Q: A phenylalanine sits on a helix in this site on YgiN, a quinol monooxygenase from Nannocystis. How does the nanobody meet it?

Target: MEDRSVHVVTTLSTRPQAPEAFAGAMRELVQAGRGLPGNRRFEAYQGTSDPREFVVIEVWDSDEAADAHLSADHTEQTFAAIGPLLAVPSAIVRHVRVA

Starting nanobody: EVQLVESGGRLVRTGGSLRLSCAASGFISRKYRIGWFRQAPGKEREVVAAITLSSGSTWHADFVKGRFTISRDNAKNTVYLQMNSLKPEDTAVYYCAAFRAPDDDGENFIILYWGQGTQVTVSS

Folding the sequences together gives this model.
Amino acid sequence: MEDRSVHVVTTLSTRPQAPEAFAGAMRELVQAGRGLPGNRRFEAYQGTSDPREFVVIEVWDSDEAADAHLSADHTEQTFAAIGPLLAVPSAIVRHVRVA
Amino acid sequence: EVQLVESGGRLVRTGGSLRLSCAASGFISRKYRIGWFRQAPGKEREVVAAITLSSGSTWHADFVKGRFTISRDNAKNTVYLQMNSLKPEDTAVYYCAAFRAPDDDGENFIILYWGQGTQVTVSS
Repeated sequence: MEDRSVHVVTTLSTRPQAPEAFAGAMRELVQAGRGLPGNRRFEAYQGTSDPREFVVIEVWDSDEAADAHLSADHTEQTFAAIGPLLAVPSAIVRHVRVA
Repeated sequence: EVQLVESGGRLVRTGGSLRLSCAASGFISRKYRIGWFRQAPGKEREVVAAITLSSGSTWHADFVKGRFTISRDNAKNTVYLQMNSLKPEDTAVYYCAAFRAPDDDGENFIILYWGQGTQVTVSS
């Protein structure tokens, strides 16, 4: 079978005063990302136990589509905006589905 | 597809030297930095050194200054970490990564691509 989908899960932790601004930035990123070629899913979630914790889930048709998203101008603008809001570094990690 | 592949990790004695390589393939935006991170058992990953692709500017963590040097060979699309005066505390898995740092601070970077890691072990 040959689902070449790329599944991306990113966890992010914000500074204490930053969750609201971060959520706003995520709404913009999600809206823009859903308009890109090859996007199948783009969602951002906030933790219920700790509202400073966030998870972003993305599905792309291919690695090339995910790469194009990461180099897009709107994505760069988002990274610039959220960097100061983060409490710790974050990593964007690609997965294949196993179940 | 973008890939980062590390090599060169091995066992060395205290005081020894070792050179790590990170071969990059695929398109990597000049806006990225490429750098080395390390993770000792039971510890968090920490940034060791980085080089900015657009300018060639380098940065080194204080705990490695004077001992480690990051460099780049643009013709081979490869980033190196020269490690001298190795100590047992330098034992870790060393990862190459491509990342963005949104501002001068560099503390809250976003990693876009990781390599698989290469083990460095420094014996007493």

A: That is target Phe79, touched by Arg100, Ile110 and Leu112 of the binder's CDR3 loop, which also pairs backbone to backbone with target Ser90 and Ile92. Numbering is sequential along each chain, not an antibody scheme. Every structure and effect here is computed, not measured.

Q: Does changing binder arginine 100 to histidine weaken or strengthen the association?

A: It strengthens it greatly, by prediction, and is kept. Histidine gives up a salt bridge with target Glu76 but stays against Phe79. Binder Ser29 now reaches target Ser71, and binder Tyr32 reaches Glu76, so closer seating of CDR1 may be the benefit.

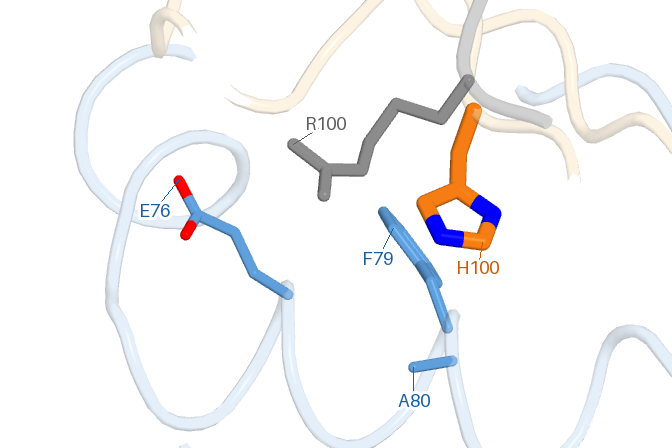
Arginine 100 to histidine, old side chain gray and new orange, with target Glu76, Phe79 and Ala80 in blue. Here and below, any dashes link polar atoms that lie close in one sampled model; the text goes by what most predictions agree on, which may be fewer bonds.

Q: Say we change histidine 100 to glycine, asparagine 108 to serine, phenylalanine 109 to lysine and leucine 112 to tyrosine. Gain, loss, or no real change?

A: A large predicted loss. The original residues touch target Leu70, Phe79 and Pro89, but the variant cannot be placed reliably, and no single change can be blamed.

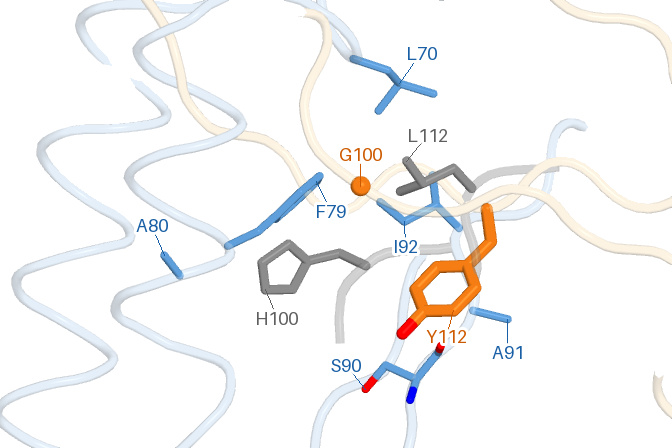
Leucine 112 to tyrosine and histidine 100 to glycine, overlaid on the earlier pose near target Leu70 and Phe79.

Q: How's binding affected by serine 29 to aspartate?

A: Very negatively, in the model. This CDR1 position loses its backbone hydrogen bond to target Ser71, and binder Val2 and Phe27 lose contacts too. A charged group may fit poorly against this helix.

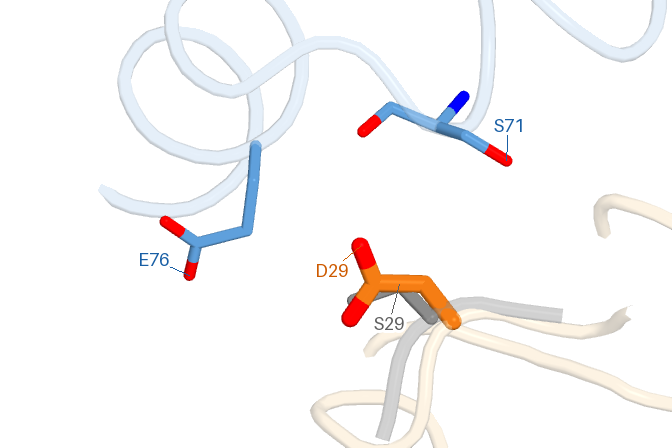
Serine 29 to aspartate, with target Ser71 and Glu76.

Q: Does phenylalanine 27 to leucine weaken or strengthen the association?

A: Neither, as predicted, so Phe27 stays. Leucine only grazes target Ser71, and binder Ser29 loses its hydrogen bond there, apparently at little cost.

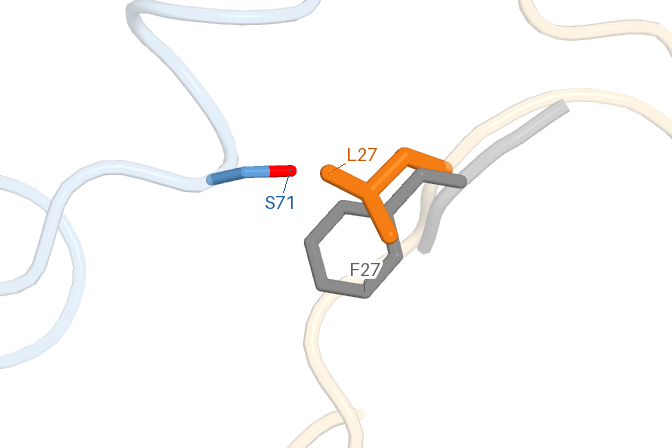
Phenylalanine 27 to leucine, with target Ser71.

Q: Say we change tyrosine 113 to phenylalanine. Gain, loss, or no real change?

A: A predicted loss. The ring still rests against target Asp67 and Leu70, but without the hydroxyl it cannot hydrogen-bond to Asp67 and Arg94, which probably explains the cost.

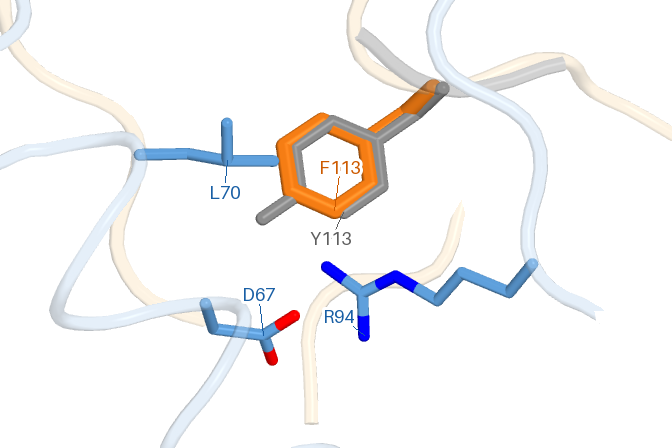
Tyrosine 113 to phenylalanine, with target Asp67, Leu70 and Arg94.

Q: How's binding affected by glutamate 107 to isoleucine?

A: It isn't, really, in the model. Either side chain at this CDR3 position merely brushes target Pro89, and glutamate stays.

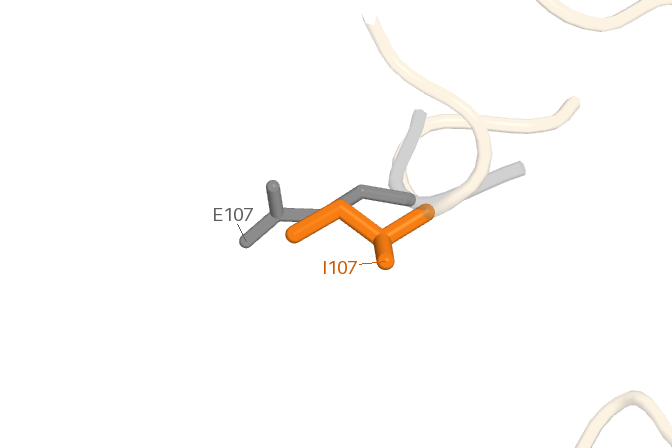
Glutamate 107 to isoleucine, with no target residue close enough to draw.

Q: Does glycine 106 to leucine weaken or strengthen the association?

A: It is predicted to strengthen it, so Leu106 joins His100 in the best design so far. Neither glycine nor leucine touches the target steadily, so contacts don't explain this CDR3 gain.

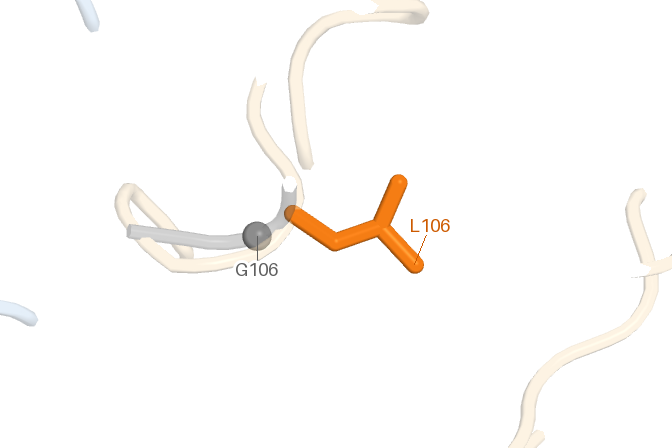
Glycine 106 to leucine, with no target residue close enough to draw.

Q: Say we now return histidine 100 to arginine. Gain, loss, or no real change?

A: A large computed loss. Arginine keeps target Phe79 but drops Ala80, while binder Ser29 leaves target Ser71 and binder Tyr32 leaves Phe79. In this setting, the longer side chain may unsettle CDR1.

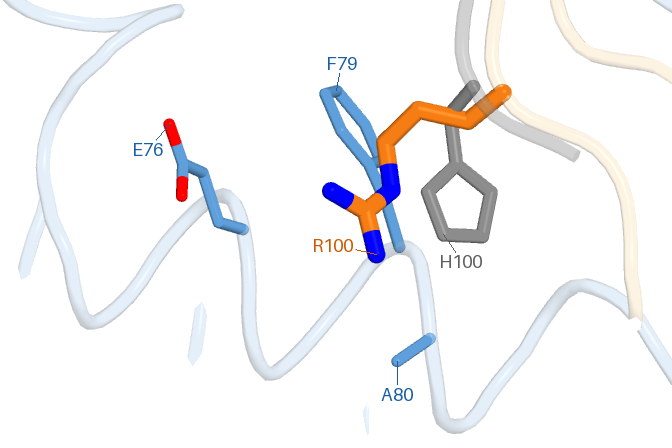
Histidine 100 to arginine, with target Glu76, Phe79 and Ala80.

Q: How's binding affected by phenylalanine 27 to histidine?

A: Predicted binding hardly moves, and Phe27 stays. Like leucine, histidine makes only faint contact with target Ser71, suggesting that close packing here matters little.

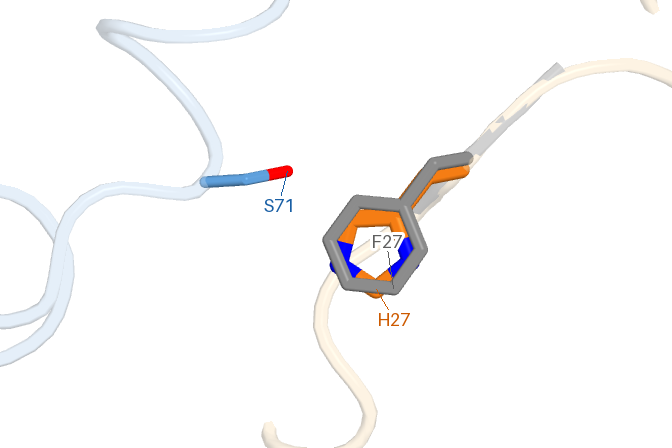
Phenylalanine 27 to histidine, with target Ser71.

Q: Does combining tyrosine 32 to phenylalanine, histidine 100 to glycine, alanine 101 to leucine and phenylalanine 109 to glutamine weaken or strengthen the association?

A: It weakens the modelled association. The binder shifts, position 100 nearly leaves target Phe79, and position 109 no longer covers target Pro89. Binder Lys31 gains a salt bridge with target Asp73, but the individual effects can't be separated.

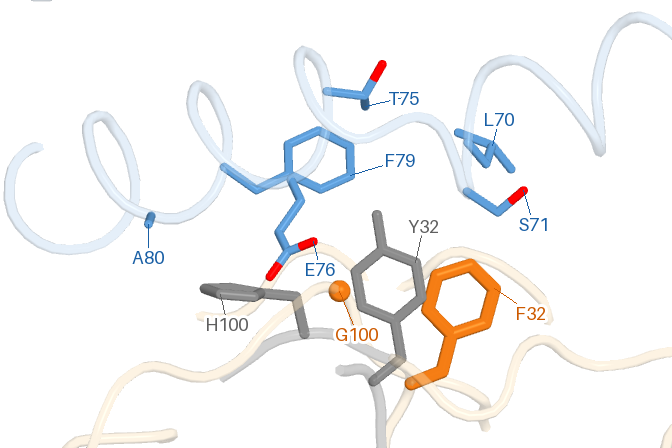
Tyrosine 32 to phenylalanine and histidine 100 to glycine, with target Leu70, Glu76 and Phe79.

Q: Say we change only tyrosine 32 to phenylalanine. Gain, loss, or no real change?

A: A predicted loss. This CDR1 tyrosine hydrogen-bonds to the backbone of target Leu70 and lies against Glu76 and Phe79. Phenylalanine does neither, so the hydroxyl probably anchors the ring.

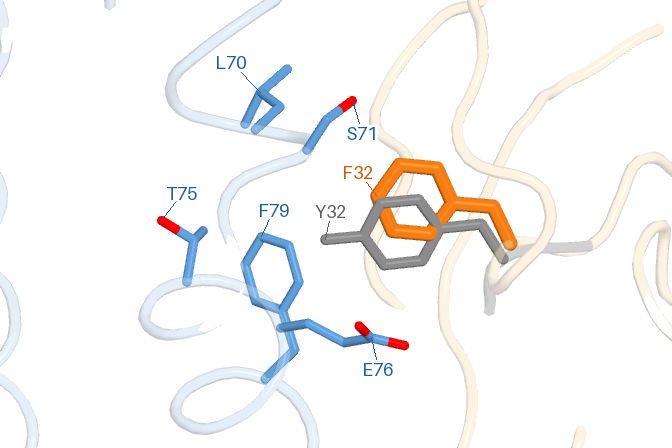
Tyrosine 32 to phenylalanine, with target Leu70, Ser71, Glu76 and Phe79.

Q: How's binding affected by isoleucine 28 to tyrosine, serine 29 to arginine, phenylalanine 109 to methionine and isoleucine 111 to threonine?

A: Very negatively, by prediction. CDR3 keeps its backbone pairing, but positions 27 to 29 come away from target Ser71, and position 109 from target Pro89. The damage may be shared.

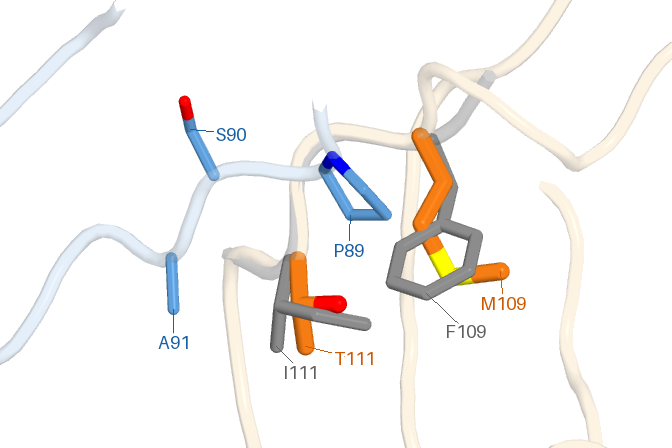
Isoleucine 111 to threonine and phenylalanine 109 to methionine, with target Pro89, Ser90 and Ala91.

Q: With binder Leu106 present, does tyrosine 113 to phenylalanine weaken or strengthen the association?

A: It weakens it again in the model. The hydrogen bonds to target Asp67 and Arg94 vanish while the packing remains, pointing once more to the hydroxyl.

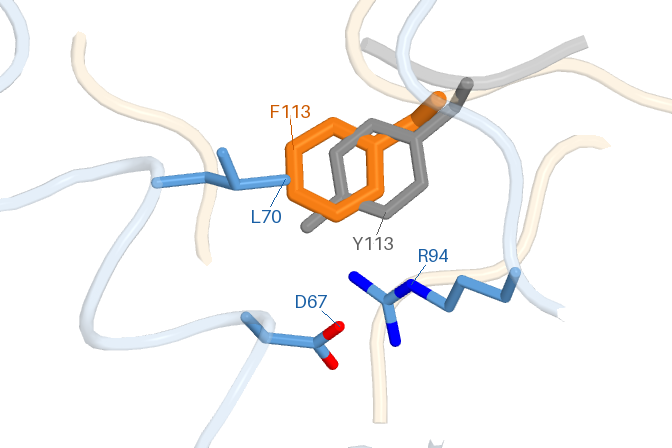
Tyrosine 113 to phenylalanine, beside target Asp67, Leu70 and Arg94.

Q: Say we change isoleucine 111 to threonine alone. Gain, loss, or no real change?

A: A computed loss. The backbone bonds to target Ser90 and Ile92 survive, but packing against Ala91 goes. Smaller, more polar threonine probably covers that methyl group less well.

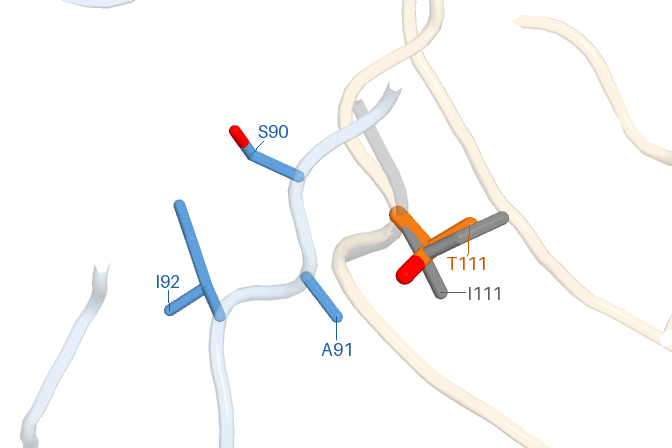
Isoleucine 111 to threonine, with target Ser90, Ala91 and Ile92.

Q: How's binding affected by isoleucine 110 to histidine?

A: Very negatively, the prediction says. Isoleucine nestles among target Phe79, Ile82, Leu86 and Ile92. Histidine gains a hydrogen bond to Ser90 but loses Ile82 and Leu86, suggesting that a polar ring suits this greasy pocket poorly.

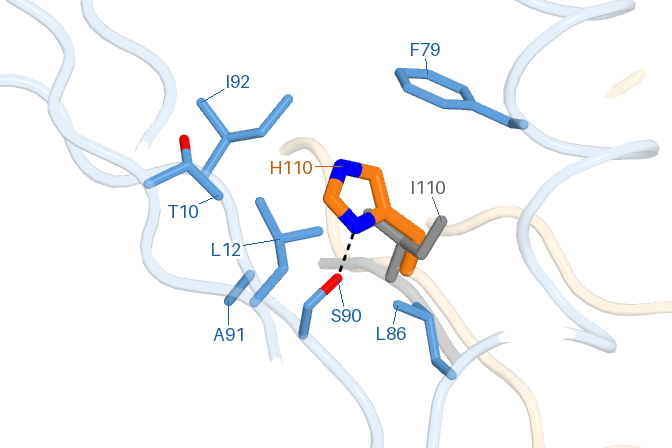
Isoleucine 110 to histidine, with target Phe79, Leu86, Ser90 and Ile92.

Q: Does combining serine 55 to aspartate, histidine 100 to glycine, asparagine 108 to serine and leucine 112 to tyrosine weaken or strengthen the association?

A: It greatly weakens the predicted association. Glycine abandons target Phe79 and Ala80, while serine 108 bonds to the backbone of target Leu86 instead of Gly83. Tyrosine still meets target Leu70 and Phe79, adding Ile92, and position 55 in CDR2 makes no lasting contact. No single cause is isolated.

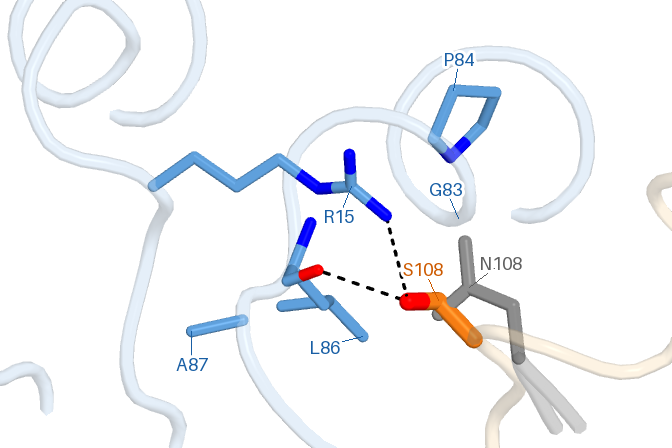
Asparagine 108 to serine, with target Arg15, Gly83 and Leu86.

Q: Say we change histidine 100 to aspartate, glutamate 107 to methionine, phenylalanine 109 to leucine and tyrosine 113 to histidine. Gain, loss, or no real change?

A: A large predicted loss, with no trustworthy placement of the binder. Putting an acid near target Glu76, or replacing the tyrosine bonded to target Asp67 and Arg94, could contribute, but that is conjecture.

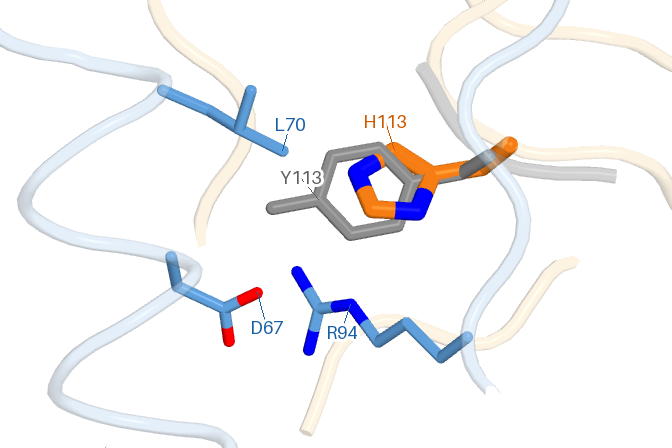
Tyrosine 113 to histidine, with target Asp67, Leu70 and Arg94.

Q: How's binding affected by isoleucine 28 to leucine, glycine 56 to glutamine, histidine 100 to arginine and proline 102 to phenylalanine?

A: Positively, in the model, making this the best design so far. Where proline has no stable contact, Phe102 lies against target Phe79, Gly83 and Leu86. Binder Arg100 forms a salt bridge with target Glu76, while binder Leu28 and Gln56 make no steady contact and Ser29 leaves target Ser71. Since arginine alone is unfavorable, the new ring may compensate, though it isn't tested separately.

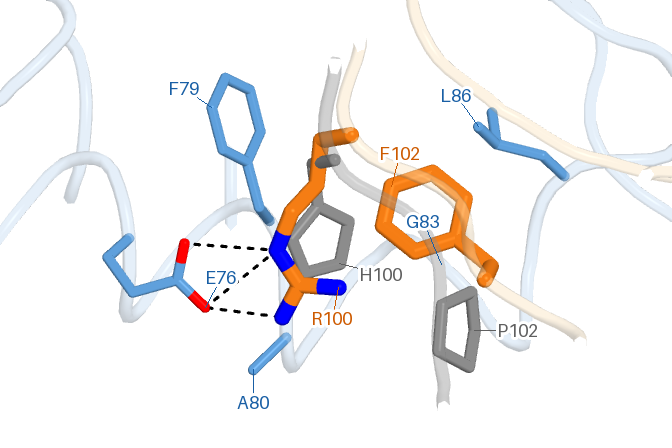
Histidine 100 to arginine and proline 102 to phenylalanine, with target Glu76, Phe79, Gly83 and Leu86.

Q: Does glutamate 107 to phenylalanine weaken or strengthen the association?

A: Neither, by prediction, so glutamate stays. Even this large ring only skims target Pro89.

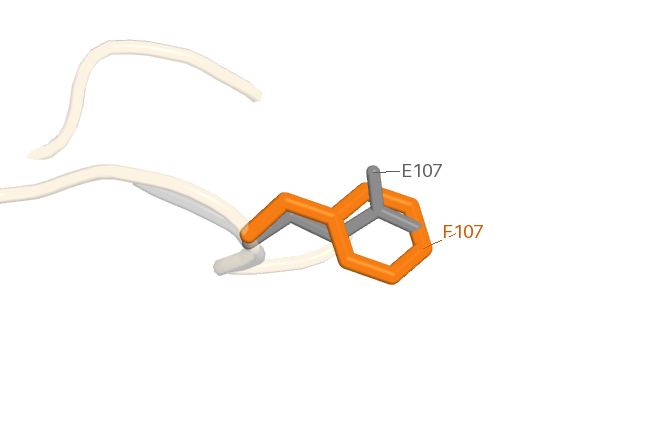
Glutamate 107 to phenylalanine, with no target residue close enough to draw.

Q: Which design ranks highest overall?

A: The one with Leu28, Gln56, Phe102 and Leu106, and Arg100 as at the start. Its modelled interface is confident, and its predicted binding is far better than the starting design's.

Its sequence: EVQLVESGGRLVRTGGSLRLSCAASGFLSRKYRIGWFRQAPGKEREVVAAITLSSQSTWHADFVKGRFTISRDNAKNTVYLQMNSLKPEDTAVYYCAAFRAFDDDLENFIILYWGQGTQVTVSS

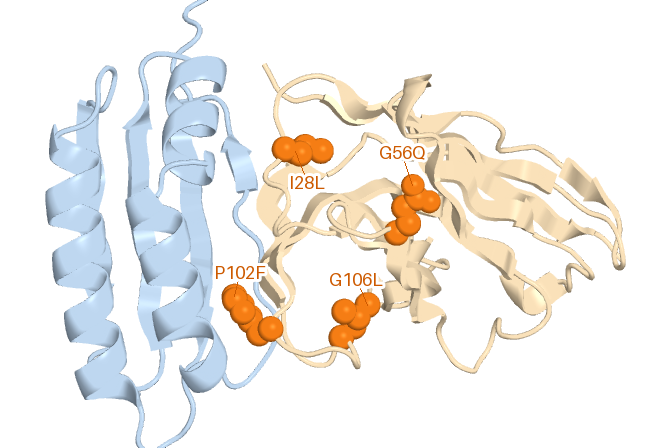
The final complex, target pale blue and binder pale orange, with side chains differing from the start as orange spheres.

Q: What does this target want from a binder?

A: The predictions favor a CDR3 that pairs with the backbone of target Ser90 and Ile92 and covers the patch around Phe79 with nonpolar side chains. On the binder, that means Ile110 in the pocket, Ile111 over target Ala91, and probably Phe102, Phe109 and Leu112, which are only changed in groups. They also favor tyrosines at 32 and 113, whose hydroxyls find partners, and Leu106, for unclear reasons.

Position 100 depends on context: histidine beats arginine as a lone change, yet arginine serves in the combination containing Phe102. Positions 27 and 107 tolerate the replacements tried. The predictions argue against aspartate at 29, histidine at 110, threonine at 111 and removing either tyrosine's hydroxyl.